# Recognition of a methylated-DNA cysteine methyltransferase by a minibinder

The target was a bacterial methylated-DNA--[protein]-cysteine S-methyltransferase.

Target sequence: MTAFSERVYNCVRRVPRGRIINYGSVAALVGEPRAARGVGYALSHLPPGTDVPWWRVVNRRGAISTSRFNGLAQRQRAILESEGVEFDAEGEASWERFGWDPHA

Starting binder sequence: MSEEFFRRAEELFAEFASLVEPPEFKEGASEDFARALEALRSGEPGARQGVRDFINNIIDMWENIGDDPNTAALRQLYKIRRFLEENL

Folding the sequences together gives this model.
């Protein structure tokens, strides 16, 4: 794994159960504010058995953006719902209710 | 699949890769796409769907992540998908 990916994984490990962060915010926190899509790619390549809570990362709208092909989007939603996150009719979670503030 | 198909697929993806950052994304994605194409060249079962899935997963990521959805990179991904739809 690259140094960038390791920084991404360490950042995401900080997100508590029941809270969400978007890809751009992770990118900014690890010092690469333009690399939101790189964050997505790093998370998509997580090794088996990792403790990184990749499901807590969603897009800027609070919506799930993982591929539906492998059932990942459905799994991500189910895990987030089991953590207490709620999605509206548009598939978006409230940033006011569920957003993680890394400075709190 | 013809050698022209593989040459063209590789060219189209290399063009996409030239438009993206960071370097670890472009290197990793290029290696993964080459593996998908190699599986197709070898006649492995499911390889056609594997190539489609790879490109569609990246498109889903590009459409739903990032601040500039109409980038040259996204347009190149659509070109690759259309090429695959017409030739797979």
């Amino acid at each position: 794994m690259t140094a960038f990916s390791e920084r991404v994984y360490n950042c995401v490990r900080r997100v508590p159960r029941g809270r969400i962060i978007n890809y751009g915010s992770v990118a900014a926190l690890v010092g690469e504010p333009r690399a939101a899509r790189g964050v997505g790619y790093a998370l998509s390549h997580l090794p088996p058995g990792t403790d990184v809570p990749w499901w807590r990362v969603v897009n800027r709208r609070g919506a799930i953006s993982t591929s539906r092909f492998n059932g990942l989007a459905q799994r991500q939603r189910a895990i987030l719902e089991s953590e207490g996150v709620e999605f509206d009719a548009e598939g978006e979670a409230s940033w006011e209710r569920f957003g993680w503030d890394p400075h709190a | 699949m013809s050698e022209e198909f593989f040459r063209r697929a590789e060219e189209l993806f290399a063009e996409f890769a030239s438009l993206v950052e960071p370097p670890e994304f472009k290197e990793g994605a290029s290696e993964d796409f080459a593996r998908a194409l190699e599986a197709l060249r070898s006649g492995e079962p499911g390889a056609r769907q594997g190539v489609r899935d790879f490109i569609n997963n990246i498109i889903d990521m590009w459409e739903n992540i990032g601040d500039d959805p109409n980038t040259a990179a996204l347009r190149q991904l659509y070109k690759i998908r259309r090429f695959l739809e017409e030739n797979l």

Every structure and every effect on binding described here came from computation, and none was measured.

## The binder's helices and connecting loops

The first step, Gln49Ser, shortened a side chain in the binder's helix 3 that had no lasting contact with the target. The predicted effect was neutral. Serine found no partner either, which probably explains the indifference, although binder Glu21 gained a salt bridge to target Arg34. The starting design remained the baseline.

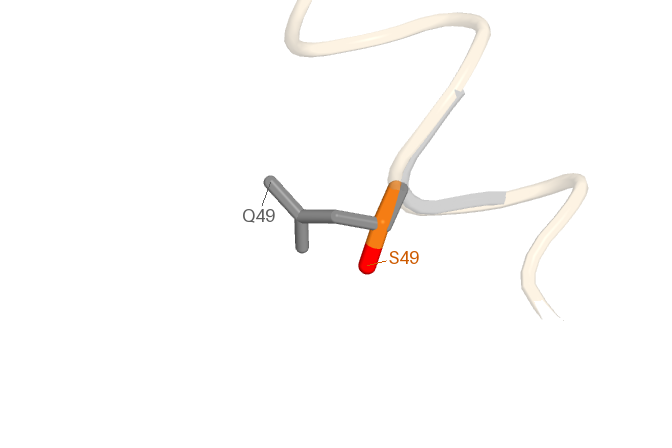
Gln49Ser, with the old side chain in gray and the new in orange; target residues, blue in the close-ups, are too distant to appear here. Each close-up shows one of several predicted models, with close polar atoms joined by dashes; the text follows the consensus of the predictions, so the two can differ.

Asp32Glu lengthened an acid in helix 2 that hydrogen-bonded to target Tyr41 and His45. The variant matched the baseline in silico and was not kept. Glutamate preserved those bonds and leaned against His45, while the backbone of binder Gly28 bonded to Tyr41. The site apparently accepted a carboxylate at either length.

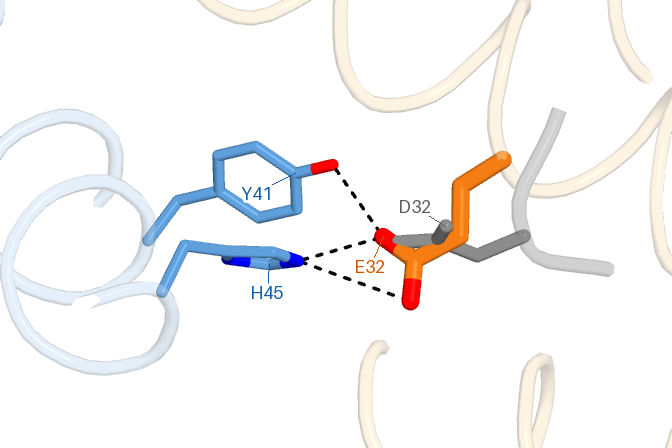
Asp32Glu beside target Tyr41 and His45.

Gly66Trp replaced a loop glycine that only grazed target Ala36 and Arg37. The change was predicted to weaken binding greatly, and the complex could not be modelled with confidence. There may have been no room for an indole ring, or the loop may have needed glycine's backbone freedom.

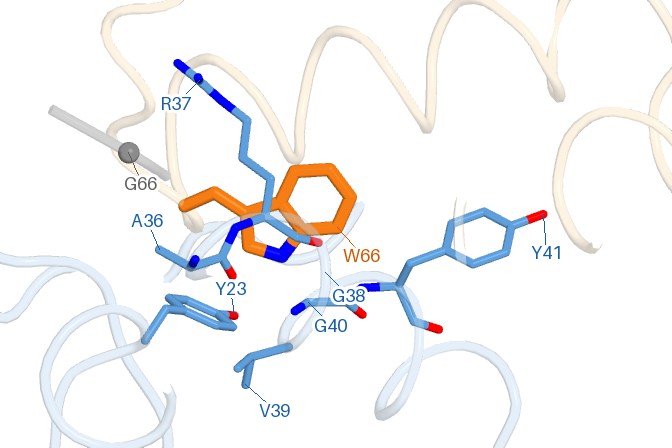
Gly66Trp laid onto the earlier pose, with target Tyr23 and Ala36 through Tyr41.

Pro23Glu put an acid at a loop position that had made no consistent target contact. The variant outperformed the starting design in silico and became the baseline. Glu23 lay against target Arg34 and formed a salt bridge with it, the likely source of the gain. Elsewhere, binder Asn57 gained a hydrogen bond to target Ser44, and binder Glu24 lost contact with target Phe4.

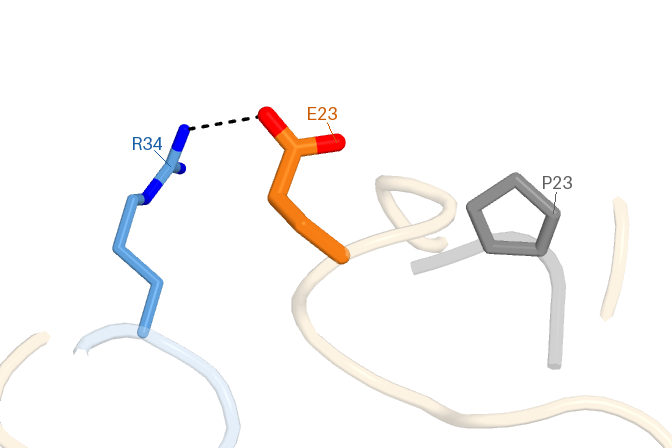
Pro23Glu beside target Arg34, with the old binder laid onto the new pose.

Asp32Leu exchanged the hydrogen-bonding partner of target Tyr41 and His45 for a hydrocarbon of similar shape. The predicted effect was strongly negative, and no reliable binding arrangement emerged. Since glutamate had been tolerated here, the position seemed to depend on a polar group able to accept those bonds.

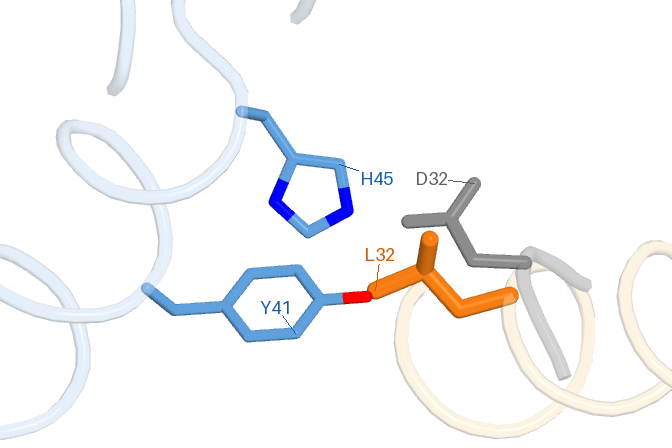
Asp32Leu laid onto the earlier pose, with target Tyr41 and His45.

Glu23Arg reversed the charge paired with target Arg34. This variant was expected to be a weaker binder than the baseline. Arginine, like the original proline, made no stable contact, which supported the idea that the charge pair mattered. Binder Asn57 also traded its bond to target Ser44 for contact with target Phe69.

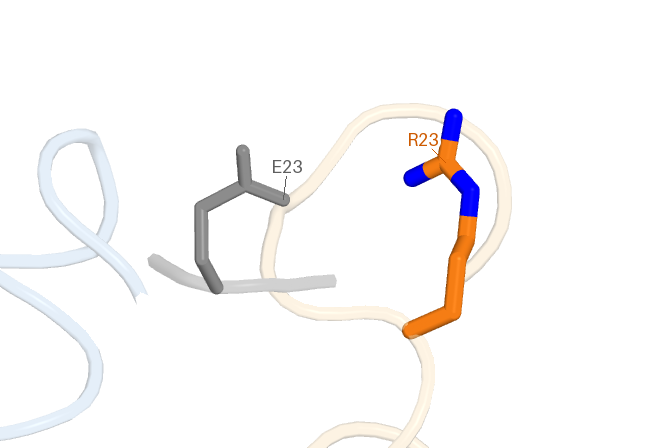
Glu23Arg, with the old binder laid onto the new pose and no target residue near enough to draw.

## Helix 3 and the surroundings of target Tyr41

Phe54Gln substituted an amide for a helix 3 ring that rested on target Tyr41. It underperformed in silico. Glutamine scarcely reached the tyrosine, and binder Ile58 lost contact with it too, although binder Asp32 now packed against it. The phenyl ring probably supplied a nonpolar surface that glutamine could not replace.

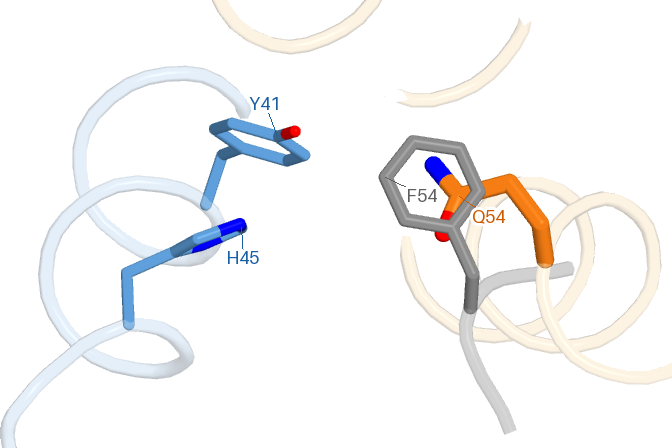
Phe54Gln with target Tyr41 and His45.

Gln49Trp placed a large aromatic group where glutamine had no regular partner on the target. Predicted binding was essentially unchanged, and the baseline stood. Tryptophan did reach Phe69 in a target loop, but this added contact seemed to contribute little.

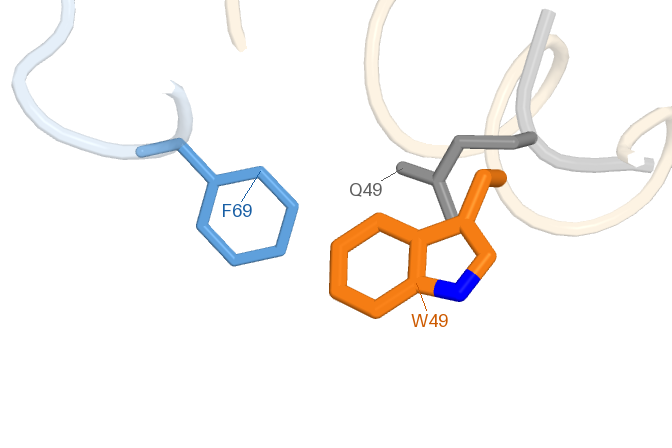
Gln49Trp with target Phe69.

Phe54Ile swapped the ring against target Tyr41 for a branched aliphatic side chain. The predicted effect was negative. Isoleucine made only glancing contact with the tyrosine, suggesting that hydrophobicity was insufficient without phenylalanine's reach or flat shape.

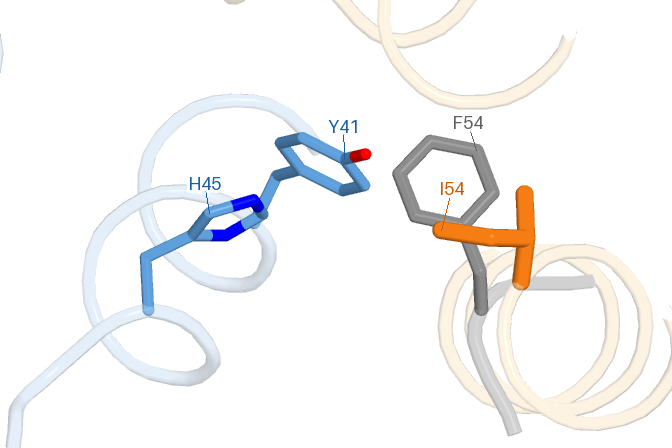
Phe54Ile with target Tyr41 and His45.

Trp62Tyr altered a helix 3 residue that lay against target Arg37 and hydrogen-bonded to it through the backbone. The change was predicted to weaken binding. Tyrosine kept the packing but lost the bond, while binder Asn64 gained a backbone bond to target Ser65. The broader indole may have been better at holding the arginine in position.

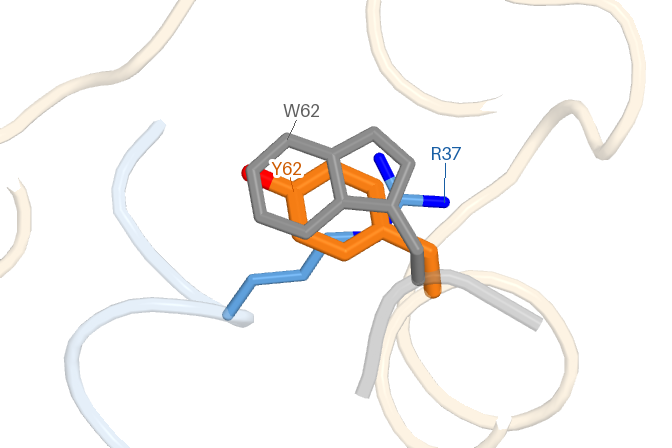
Trp62Tyr beside target Arg37.

Ala29Val enlarged a small helix 2 side chain touching target Tyr41. The variant ran level with the baseline in silico and was set aside. Valine still touched the tyrosine, and binder Glu24 gained contacts with target Thr2 and Phe4, including a hydrogen bond to the latter's backbone. However, binder Phe54 and Asn57 lost their respective links to target Tyr41 and Ser44, so gains and losses may have cancelled.

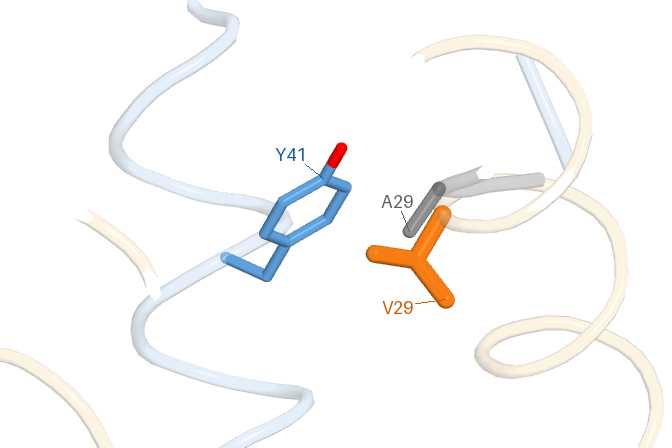
Ala29Val beside target Tyr41.

Met61Ile introduced a branched side chain in helix 3, where methionine covered target Gly40 and Tyr41. The variant was expected to be a much stronger binder and became the baseline, carrying Glu23 with it. Isoleucine kept those contacts and also reached target Arg37, which gained a salt bridge with binder Asp68. Glycine leaves a shallow hollow on a helix surface, and the compact, less flexible isoleucine probably fitted this one more snugly.

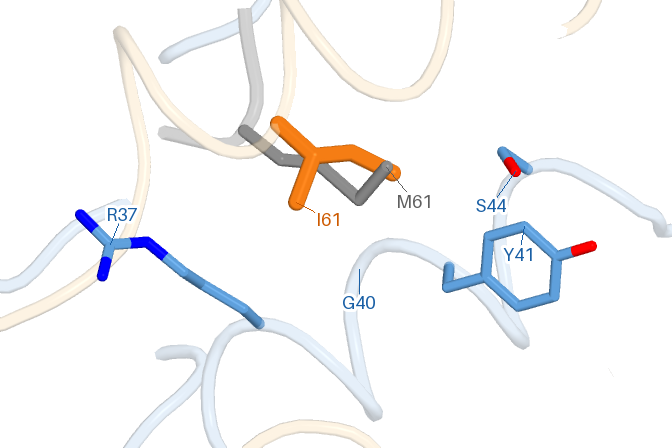
Met61Ile among target Arg37, Gly40, Tyr41 and Ser44.

## The target's Ser65–Phe69 loop and Arg37–Tyr41 helical face

Asp60Glu extended a helix 3 acid that lightly brushed target Arg68 and Phe69. The predicted effect was negligible, so aspartate stayed. Glutamate touched target Ser67 and hydrogen-bonded to its backbone, while binder Phe25 met target Arg37 and binder Lys26 met target Glu32. The contacts did not explain why these additions brought no benefit.

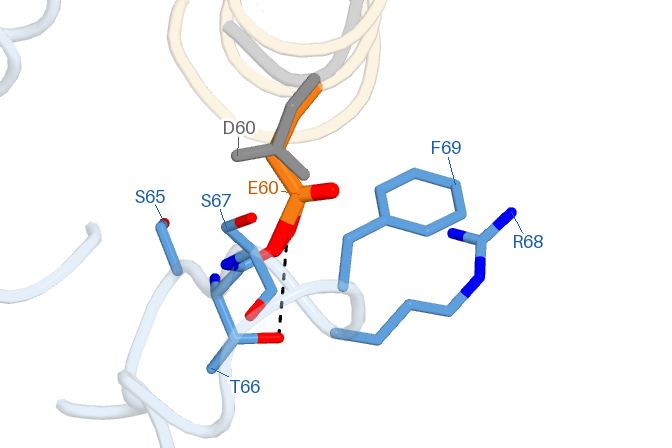
Asp60Glu beside target Ser65 through Phe69.

Phe54Trp enlarged the aromatic group next to target Tyr41. The variant underperformed the baseline in silico. Despite its size, tryptophan hardly met the tyrosine; binder Asp68 also lost its salt bridge, though binder Asp32 gained a bond to target His45. Glutamine, isoleucine and tryptophan had all loosened the same contact, pointing to a specific fit for phenylalanine.

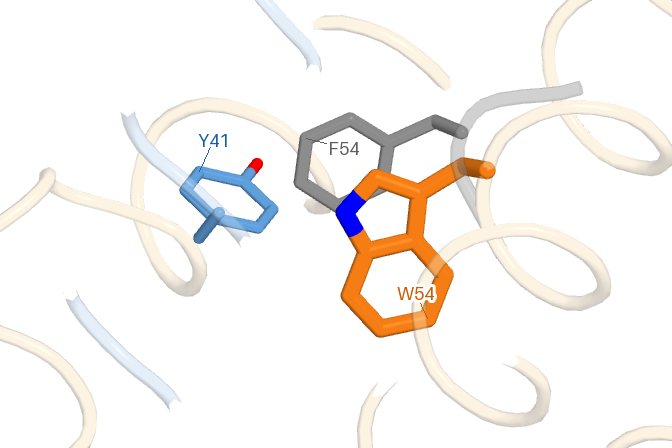
Phe54Trp with target Tyr41.

Ile61Gln put a polar side chain where isoleucine sat over target Arg37, Gly40 and Tyr41. It was predicted to weaken binding sharply. Glutamine stayed against Gly40 and Tyr41 and hydrogen-bonded to their backbone, but Arg37 lost both its contact with this position and its salt bridge to binder Asp68. The new bonds probably could not repay the cost of stripping water from an amide and giving up a close nonpolar fit.

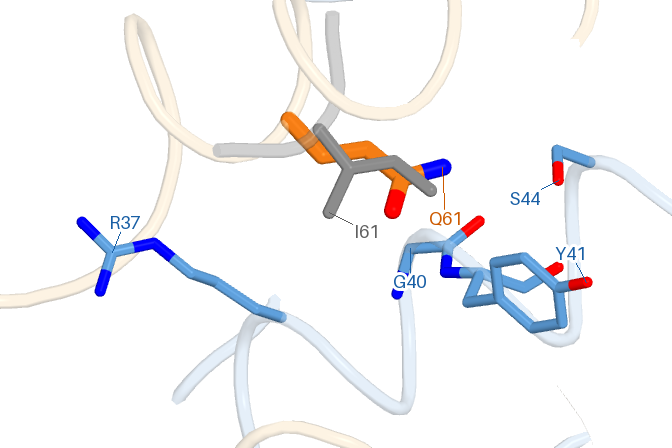
Ile61Gln among target Arg37, Gly40, Tyr41 and Ser44.

Asp60Leu removed the charge from the residue skirting target Arg68 and Phe69. The variant was expected to bind about as well as the baseline and was not adopted. Leucine rested on target Ser67, binder Phe25 gained contacts with target Arg37 and Gly38, and binder Asp68 lost its salt bridge. A charge at position 60 appeared dispensable.

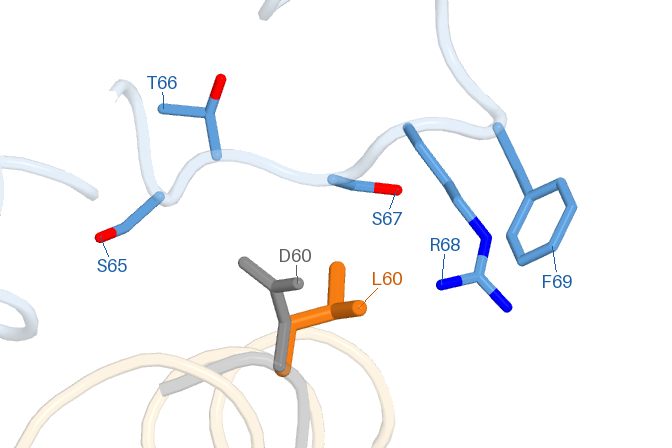
Asp60Leu beside target Ser65 through Phe69.

Asp68Trp replaced a loop acid that held target Arg37 through a salt bridge and a backbone hydrogen bond. The predicted effect was negative. Tryptophan retained only the backbone bond, while binder Asp60 gained a bond to the backbone of target Ser67. Losing the charge may have contributed, but the same bridge had vanished without penalty in the previous step, so bulk in the loop was another plausible cause.

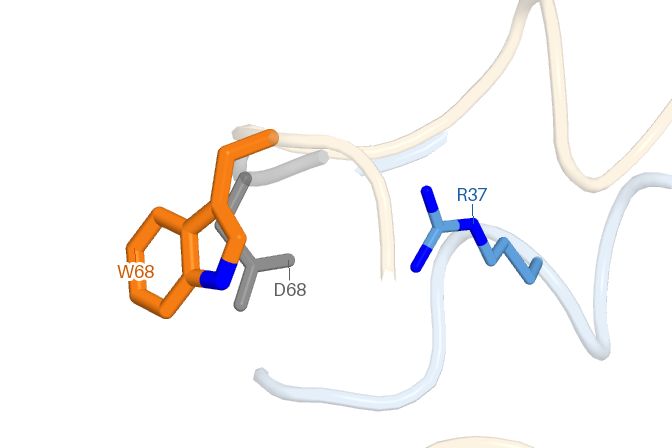
Asp68Trp beside target Arg37.

Ile58Leu moved the branch point of a helix 3 side chain in contact with target Tyr41. The change was predicted to strengthen binding and was carried into the baseline. Leucine remained against the tyrosine, binder Phe25 settled onto target Arg37 and Gly38, and binder Asp68 lost its salt bridge. The same shifts had accompanied the neutral Asp60Leu, so the gain more likely came from leucine's own fit or its greater preference for a helix.

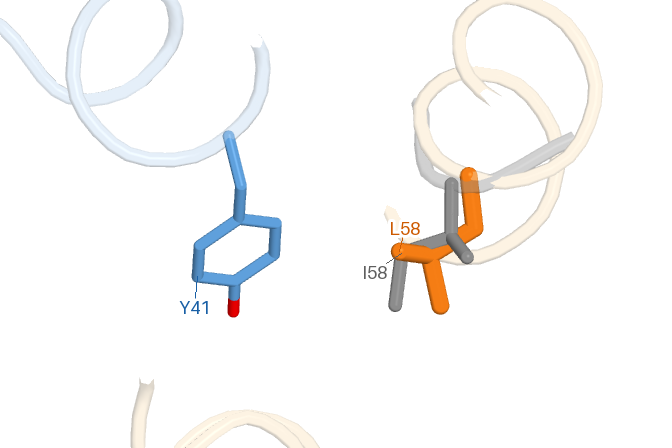
Ile58Leu beside target Tyr41.

Asp60Asn converted the acid, which in this baseline lay against target Arg68, into its amide. Performance in silico was about the same, and the change was not kept. Asparagine contacted target Ser67 instead, as glutamate and leucine had, again suggesting a tolerant position.

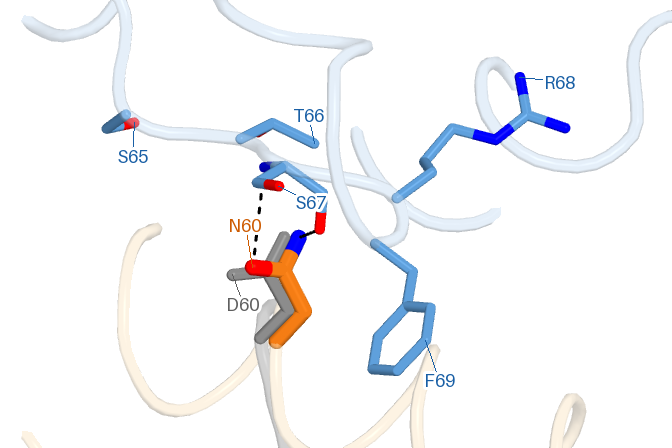
Asp60Asn beside target Ser65 through Phe69.

## The interface as a whole

The best design was Pro23Glu + Ile58Leu + Met61Ile. It was expected to be a far stronger binder than the starting design, and its interface was modelled with confidence.

Final binder sequence: MSEEFFRRAEELFAEFASLVEPEEFKEGASEDFARALEALRSGEPGARQGVRDFINNLIDIWENIGDDPNTAALRQLYKIRRFLEENL

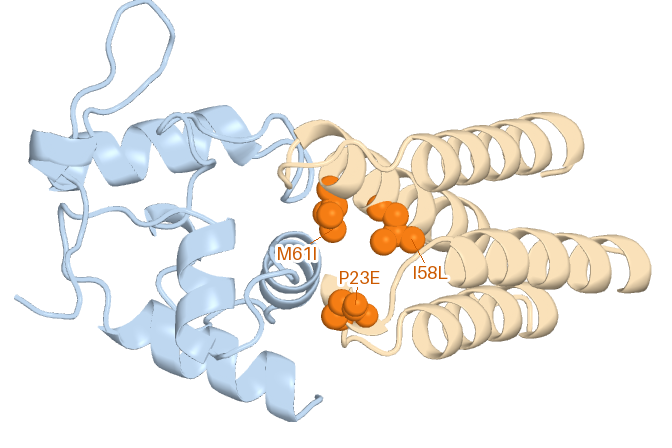
The final complex, with the target in pale blue, the binder in pale orange and the side chains that differ from the start as orange spheres.

The predictions favored a closely fitted nonpolar surface over the target helix bearing Arg37, Gly40 and Tyr41. On the binder, this meant phenylalanine at 54, leucine at 58, isoleucine at 61 and tryptophan at 62. Binder Phe25 and Ile65 extended that surface, although neither was varied. Around it, the predictions favored acids: glutamate at 23 for target Arg34, aspartate or glutamate at 32 for target Tyr41, and aspartate at 68 near target Arg37. Binder positions 29, 49 and 60 tolerated the changes tried, and extra contacts with the target's Ser65–Phe69 loop brought no predicted benefit.

The most strongly disfavored choices in the binder were a bulky residue in place of Gly66, a hydrocarbon at 32 and a polar amide at 61. The predictions also argued against a positive charge at 23, tyrosine at 62, tryptophan at 68 and every replacement tried for Phe54. Overall, they favored matching shape at the center and complementary charge around it over simply adding bulk or hydrogen bonds.